A nanobody on a phage tail terminator, one step at a time

The target is a tail terminator protein from an unclassified member of the Caudoviricetes; the sequence shown may be one domain of it.

Target sequence: MTAPTITAIRENTEDATLGVLPYEIEIRGQFEPSVKVVRTMDLETGSMSVSVQTPVADGKPLLSLSAMDQVARRILPGARVLMSSKAHGAVKRRIYAADSH

Starting nanobody, numbered sequentially along the chain: QVQLVESGGGLVQPGGSLRLSCAASGFIFRYADLNWYRQVPGQGLEWVTSIDDWGSTSYADSVKGRFTVSRDNPKSTVSLQMNSLKPEDTGVYYCMADEWFRPGRKHWGQGTQVTVSS

The two are predicted to dock like this:
């Protein structure tokens, strides 16, 4: 059994709002809109975070925890988990942060 | 600028139905959890229902089986279908958007009045 291979992580500037930049994720060369990824900047402090959400079907997340971490670290080097929801029902969410120096 | 505008309130007899809508702008709607709250006269603010950004719903016990929440991401709207209305459902109904990737960042509408009386 092979974990999903992430083939692209692209900024979606068209959907961006103030301090929020969504990303588009490709898995095996195919855009995967069910995976939601945003980079967020706190406009007062400049602190950066990345949030990753994966769908869960039949108890199995589309992105493994390590794949979620990989996506976050590609966007925000040094990112570590701040908050993780349990996989319950339809999605699993993680928020990552690193200090912006 | 974030805006949430509720509509669809009004006066209805007990047992009747209303459909509320909330139109949203200024944030990425498809990434927000949406909620309905109500302010009942003489009471505090009461949670009614939620629909998360994946479409999973939850309801307060007092409205289960009578109310249905839904969202239309392309139109940036969340709706509340209220059936079998009772006088105790009277109040001001607010929608609230919670951007899950920004914990504690909540956006509120100004509310729409629902009055259930004979």
């Amino acid at each position: 059994m092979t974990a999903p291979t992430i083939t692209a992580i692209r900024e979606n500037t068209e959907d961006a709002t103030l301090g929020v930049l969504p990303y588009e994720i490709e898995i095996r060369g195919q855009f995967e809109p069910s995976v939601k990824v945003v980079r967020t900047m706190d406009l007062e402090t400049g602190s950066m975070s990345v949030s990753v959400q994966t769908p869960v079907a039949d108890g199995k997340p589309l992105l493994s925890l390590s794949a979620m971490d990989q996506v976050a670290r590609r966007i925000l080097p040094g990112a570590r988990v701040l908050m993780s929801s349990k996989a319950h029902g339809a999605v699993k969410r993680r928020i990552y942060a690193a200090d912006s120096h | 600028q974030v805006q949430l505008v509720e509509s669809g309130g009004g006066l209805v007899q007990p047992g009747g139905s209303l459909r509320l809508s909330c139109a949203a702008s200024g944030f990425i709607f498809r990434y927000a959890d949406l909620n309905w709250y109500r302010q009942v006269p003489g009471q505090g603010l009461e949670w009614v229902t939620s629909i998360d950004d994946w479409g999973s719903t939850s309801y307060a016990d007092s409205v289960k089986g009578r109310f249905t929440v839904s969202r239309d991401n392309p139109k940036s709207t969340v709706s509340l279908q209220m059936n079998s209305l009772k006088p105790e459902d009277t109040g001001v109904y607010y929608c609230m958007a919670d951007e899950w990737f920004r914990p504690g960042r909540k956006h509120w509408g100004q509310g729409t009045q629902v009055t259930v009386s004979s």

Every structure and every verdict on binding here is computed; nothing has been measured in a laboratory.

What happens if Y31, in CDR1, becomes glycine (Y31→G)? In the starting design, this tyrosine lies against P22, K36 and V38 of the target.

Prediction: the mutation is strongly deleterious, and the baseline stays as it is. The model no longer settles on a reliable binding arrangement, so there are no new contacts to read. A likely reason is that glycine has no side chain to replace the tyrosine's broad aromatic surface.

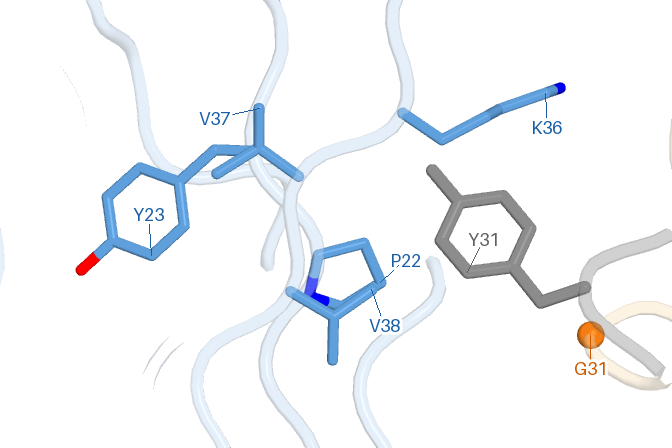
Y31→G, with the old side chain in gray, the new residue in orange and target residues P22, Y23, K36, V37 and V38 in blue. In every panel, a dashed line is a polar contact in that particular model; the text counts only contacts that most of the models share.

Can two other CDR1 positions change together, I28→Y + D33→Q? The binder's I28 sits against the target's P22, while its D33 forms a salt bridge with the target's R93.

Prediction: the pair ranks worse, and neither mutation is kept. No dependable pose emerges. Glutamine carries no charge, so it cannot replace the salt bridge to R93, which may be part of the problem. The larger residue at 28 could matter too; this step does not separate them.

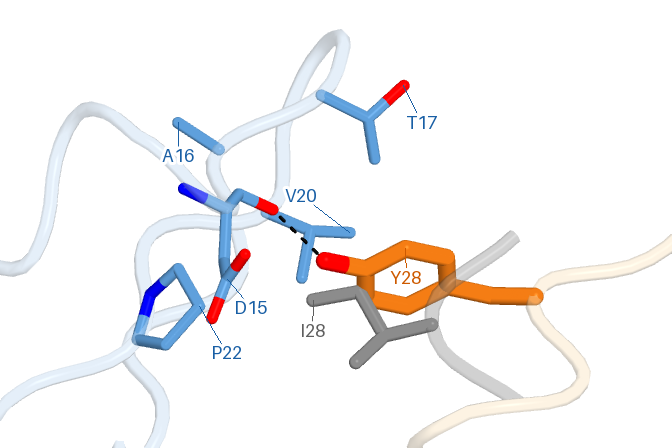
I28→Y, shown with target residues D15, A16, T17, V20 and P22.

What about Y31→E + P103→V, one mutation in CDR1 and one in CDR3? Y31 is the tyrosine on P22, K36 and V38; P103 nestles against the target's M83 and I95.

Prediction: the combination is harmful by a large margin, and the baseline is unchanged. Again the model gives no trustworthy placement. Glutamate could in principle suit the positive K36, but it brings no aromatic surface to P22 and V38, a plausible cost. The share due to P103→V is unknown.

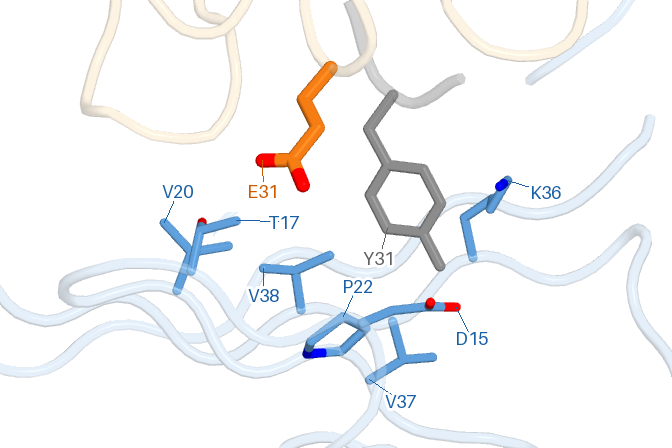
Y31→E, shown with target residues D15, T17, V20, P22, K36, V37 and V38.

Would a positive charge serve at position 31, with a polar residue in CDR3: Y31→R + F101→N? The outgoing Y31 covers P22, K36 and V38, and the outgoing F101 rests on V20 and V38 of the target.

Prediction: this pair ranks far worse and is dropped. The interface is not modelled with confidence. Both mutations swap aromatic rings for polar or charged groups beside largely nonpolar target residues, which probably hurts, though the two effects cannot be told apart.

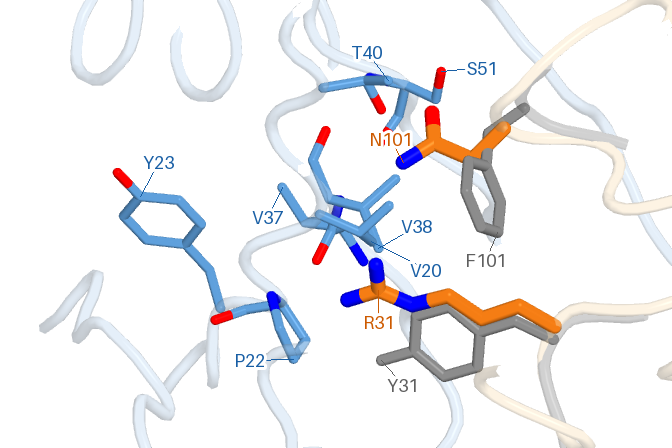
Y31→R and F101→N, laid onto the earlier design's pose, with target residues P22, V20, V37, V38 and T40 among those drawn.

How does CDR2 respond to D53→H? The aspartate makes salt bridges with the target's K36 and R93 and a hydrogen bond to Q53, and its backbone also hydrogen-bonds to K36.

Prediction: the mutation is deleterious, and D53 stays in the baseline. No firm pose is found for the variant. Histidine lacks aspartate's dependable negative charge, so the likely loss is the attraction to two positive target residues.

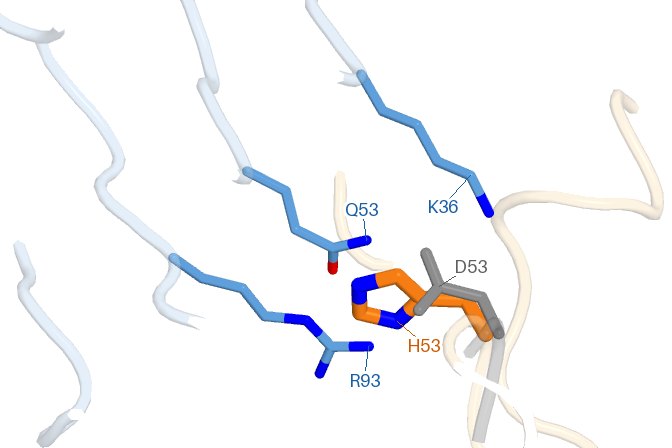
D53→H, laid onto the earlier design's pose, with target residues K36, Q53 and R93.

Do modest changes at the start of CDR1 fare differently: F27→Y + I28→V? F27 only grazes T17 of the target, whereas I28 sits on P22.

Prediction: the double mutant ranks worse, so both original residues remain. The model reaches no settled arrangement. Valine is slightly smaller than isoleucine and may fill the space by P22 less well, but the contacts do not really explain the result, and either mutation could be responsible.

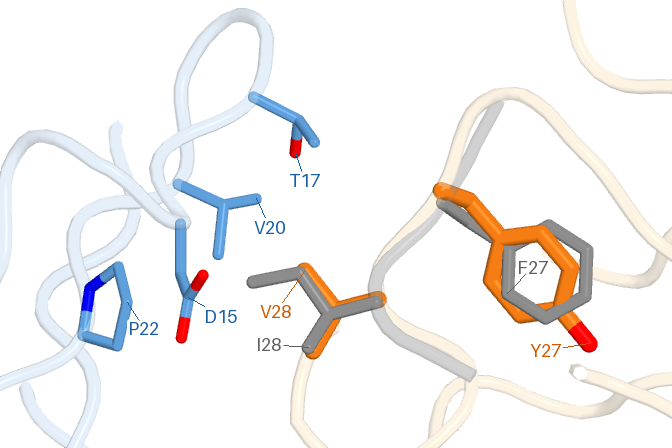
F27→Y and I28→V, laid onto the earlier design's pose, with target residues D15, T17, V20 and P22.

Is the charge at position 30 needed, and does a hydroxyl matter at 101? The step is R30→G + F101→Y. R30 forms a salt bridge with the target's D15 and hydrogen-bonds to K36 through its backbone; F101 touches V20 and V38.

Prediction: the pair is neutral, ranking about level with the baseline, which is retained. G30 keeps the backbone hydrogen bond but loses the salt bridge, and Y101 still covers V20 and V38. The shared aromatic ring probably explains why those contacts survive. The D15 salt bridge may be dispensable here, unless the tyrosine offsets its loss.

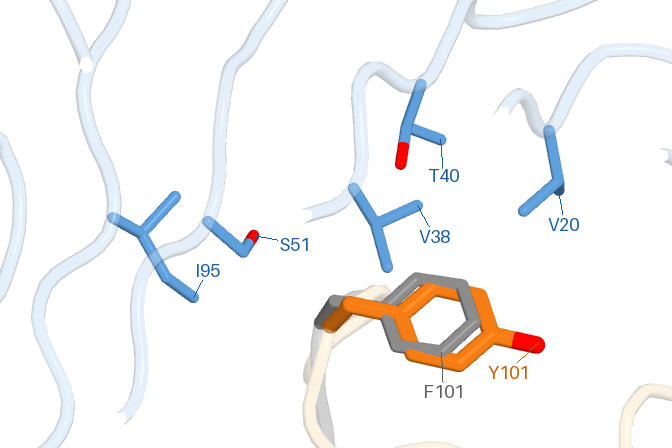
F101→Y, shown with target residues V20, V38, T40, S51 and I95.

What if three charged positions change at once: R30→I + D33→G + D53→E? In the baseline, R30 pairs with D15, D33 pairs with R93, and D53 pairs with K36 and R93 while hydrogen-bonding to Q53.

Prediction: the trio is markedly harmful and is not carried forward. No reliable pose remains. Position 53 keeps its negative charge, but positions 30 and 33 lose theirs, so weakened charge pairing is a reasonable suspicion. The step cannot say which mutation does the damage.

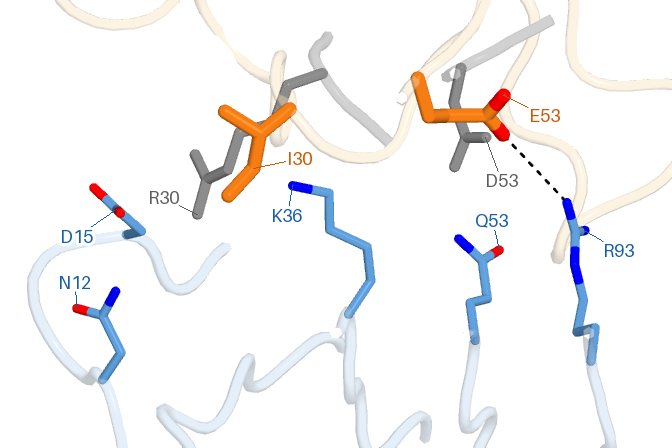
R30→I and D53→E, shown with target residues N12, D15, K36, Q53 and R93.

Can a bigger aromatic at 31 accompany a small residue at 100? The step is F27→I + Y31→W + W100→S. F27 brushes T17, Y31 covers P22, K36 and V38, and W100, in CDR3, spreads over S51, V52, Q53 and R93 of the target.

Prediction: the three together rank far worse, leaving the baseline alone. The model loses its confident interface. Serine is much too small to cover what W100 covers, a likely contributor, but the other two mutations are not cleared.

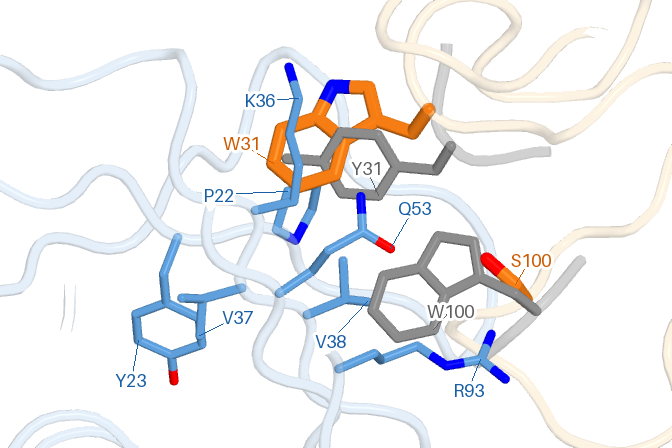
Y31→W and W100→S, shown with target residues P22, K36, V37, V38, Q53 and R93 among those drawn.

Does CDR2 accept two aromatics side by side, D53→Y + W54→F? D53 holds its charge pairs with K36 and R93 and its bond to Q53; W54 lies against S34, P55, A90 and V91 of the target.

Prediction: the pair is strongly deleterious, and neither mutation enters the baseline. No pose can be trusted. Tyrosine removes the negative charge facing K36 and R93, which probably counts against it; the effect of the smaller ring at 54 is not isolated.

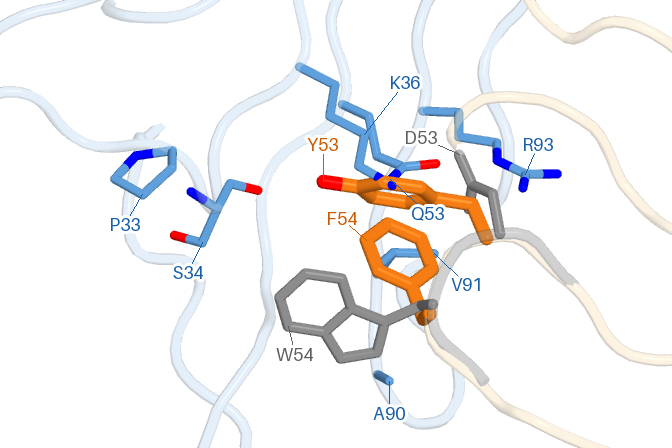
D53→Y and W54→F, laid onto the earlier design's pose, with target residues S34, K36, Q53, A90, V91 and R93 among those drawn.

What if both aromatics at 54 and 101 go, through W54→N + F101→I? W54 still covers S34, P55, A90 and V91, and F101 still covers V20 and V38.

Prediction: the pair is beneficial, and both mutations join the baseline. The pose shifts. N54 now hydrogen-bonds to the target's K36, I101 meets T40, and I28 moves off P22 to reach D15, L18 and V20. Y31 and the backbone of D53 give up their contacts with K36. Asparagine's polarity suits its new partner, but the gain belongs to the pair.

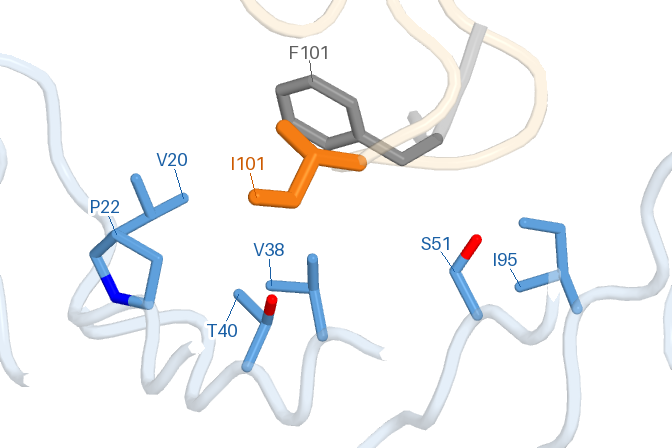
F101→I, shown with target residues V20, P22, V38, T40, S51 and I95.

On this new baseline, is the hydroxyl of Y31 needed? The step is Y31→F. The tyrosine now touches P22, E24 and V38 of the target and hydrogen-bonds to E24.

Prediction: the mutation is very harmful, and Y31 stays. The model finds no dependable arrangement. Phenylalanine keeps the ring but has no hydroxyl, so it cannot make the side-chain hydrogen bond to E24; that loss is the likeliest reason in this pose.

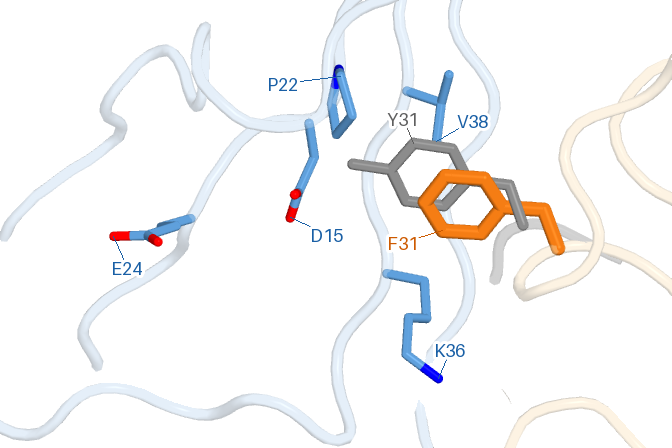
Y31→F, shown with target residues D15, P22, E24, K36 and V38.

Can three positions be trimmed or swapped together: R30→T + D53→Y + I101→A? R30 pairs with the target's D15, D53 pairs with K36 and R93 and bonds to Q53, and I101 touches T40.

Prediction: the set ranks far worse and is discarded. No confident interface is left. Threonine and tyrosine both remove charges that had partners on the target, which plausibly weakens the fit, while alanine offers less surface. The blame cannot be divided.

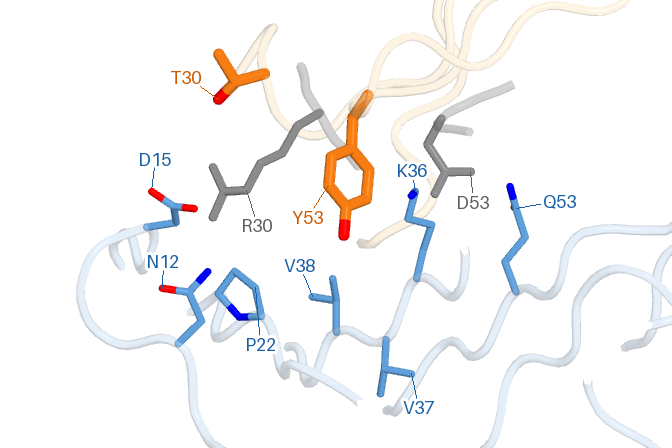
R30→T and D53→Y, shown with target residues N12, D15, K36 and Q53 among those drawn.

Does Y31→F behave differently in company, as Y31→F + D53→S + I101→Y? The outgoing Y31 bonds to E24 and covers P22 and V38; D53 has its two charge pairs and its bond to Q53; I101 sits by T40.

Prediction: this combination is helpful, and all three mutations are carried forward. The pose shifts again. F31 rests on P22, K36 and V38, S53 keeps a hydrogen bond to Q53, and Y101 reaches V38. I28 returns to P22 and W100 gains Q53, while D33 loses a salt bridge with K92. With E24 no longer a partner, the missing hydroxyl may matter less. The credit is shared.

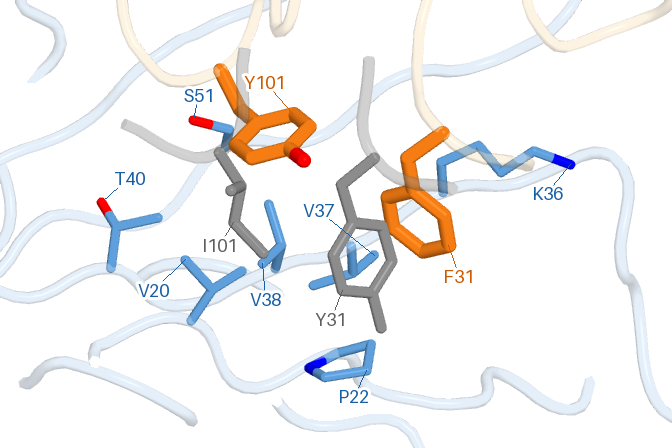
Y31→F and I101→Y, shown with target residues P22, K36, V37, V38 and T40 among those drawn.

What does a negative charge do at the edge of CDR2, with S56→E? The serine has no steady contact with the target.

Prediction: the mutation is beneficial and becomes part of the baseline. E56 forms a salt bridge with the target's K92 and a hydrogen bond to H88. Y101 also gains T40, while R30 loses a salt bridge with E24. Opposite charges meeting at K92 are the probable source of the gain, and here a single mutation earns it.

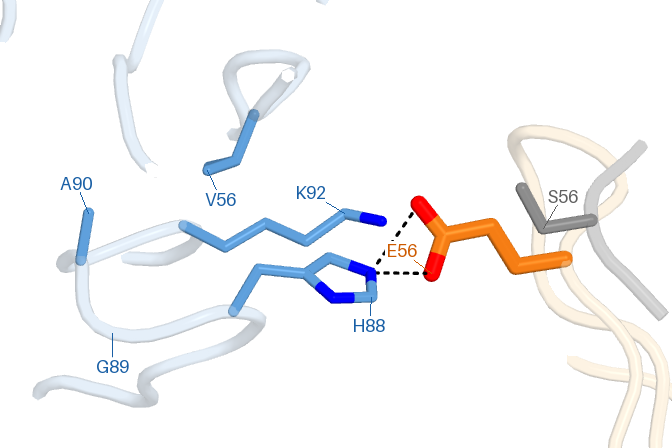
S56→E, shown with target residues V56, H88, G89, A90 and K92.

Does the shape of the nonpolar residue at 28 matter, as tested by I28→L? The isoleucine touches V20 and P22 of the target.

Prediction: the mutation ranks better, and L28 is kept. It touches the same two residues. Elsewhere, N54 gains contact with S34 and a hydrogen bond to that residue's backbone. Leucine keeps the nonpolar character this spot seems to suit, but its own contacts do not explain why it beats isoleucine.

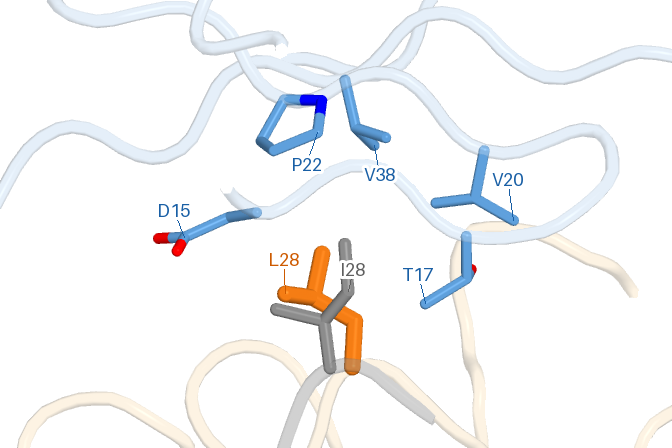
I28→L, shown with target residues D15, T17, V20, P22 and V38.

Finally, can a longer acid stand in for the aspartate at 52, through D52→E? D52, in CDR2, forms a salt bridge with the target's K92.

Prediction: the mutation is deleterious, so D52 remains. E52 still pairs with K92, but N54 loses its contacts with S34 and K36. The extra length of glutamate may disturb its neighbor, since the charge itself is unchanged.

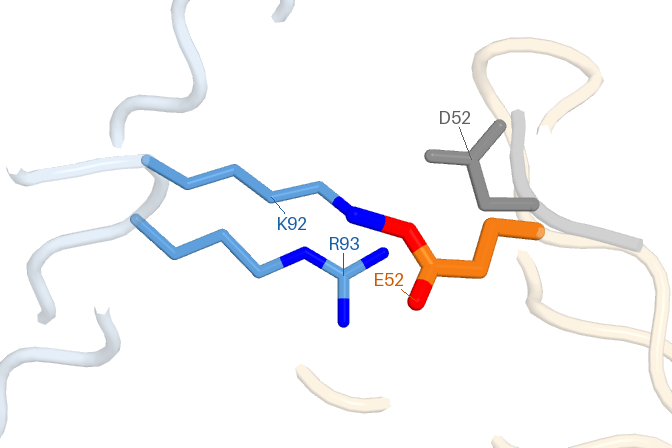
D52→E, shown with target residues K92 and R93.

The overall best is therefore the baseline that carries I28→L + Y31→F + D53→S + W54→N + S56→E + F101→Y. It is predicted to rank far better than the starting nanobody, with a confidently modelled interface.

Final nanobody: QVQLVESGGGLVQPGGSLRLSCAASGFLFRFADLNWYRQVPGQGLEWVTSIDSNGETSYADSVKGRFTVSRDNPKSTVSLQMNSLKPEDTGVYYCMADEWYRPGRKHWGQGTQVTVSS

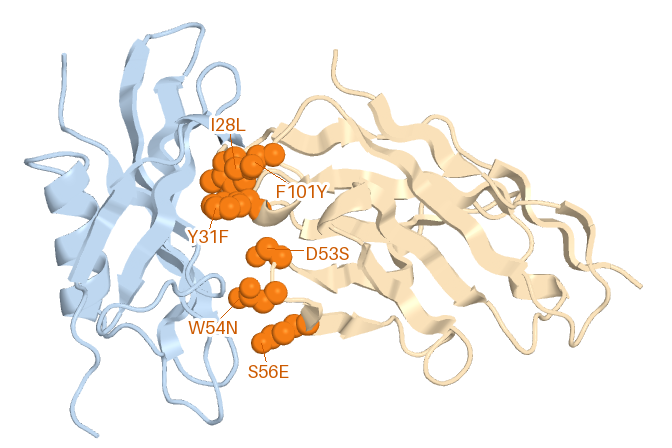
The whole final complex, with the target in pale blue, the binder in pale orange and the side chains that differ from the start as orange spheres.

What do the predictions favor in a binder for this target? At position 31, an aromatic ring over P22, K36 and V38. Glycine fails there alone, and glutamate and arginine fail in combinations. An aromatic ring is not enough by itself, though: phenylalanine fails in one pose and succeeds in another, alongside other mutations. Position 28 favors a compact nonpolar residue against V20 and P22, with leucine the best tried.

The target's positive patch, K36, K92 and R93, favors negative or polar partners. E56 has the clearest support, because it was tested alone. D52 pairs with K92, and lengthening it is predicted to hurt. D33 pairs with R93, and both steps that replace it rank worse, though always with other mutations. Position 53 depends on context: losing the aspartate for histidine hurts early on, yet serine fits later as part of a successful set. Asparagine at 54 can reach S34 and K36, although it too arrived with a partner.

In CDR3, position 101 does well with tyrosine on V38 and T40, while asparagine and alanine appear only in failed combinations. W100 and P103 are best left in place, with the caution that each was replaced only in company. The salt bridge from R30 to D15 looks useful but perhaps not essential. Above all, the predictions advise against stripping out aromatic surface at 31, discarding acids that face the positive patch, or assuming that a mutation which fails in one pose must fail in every other.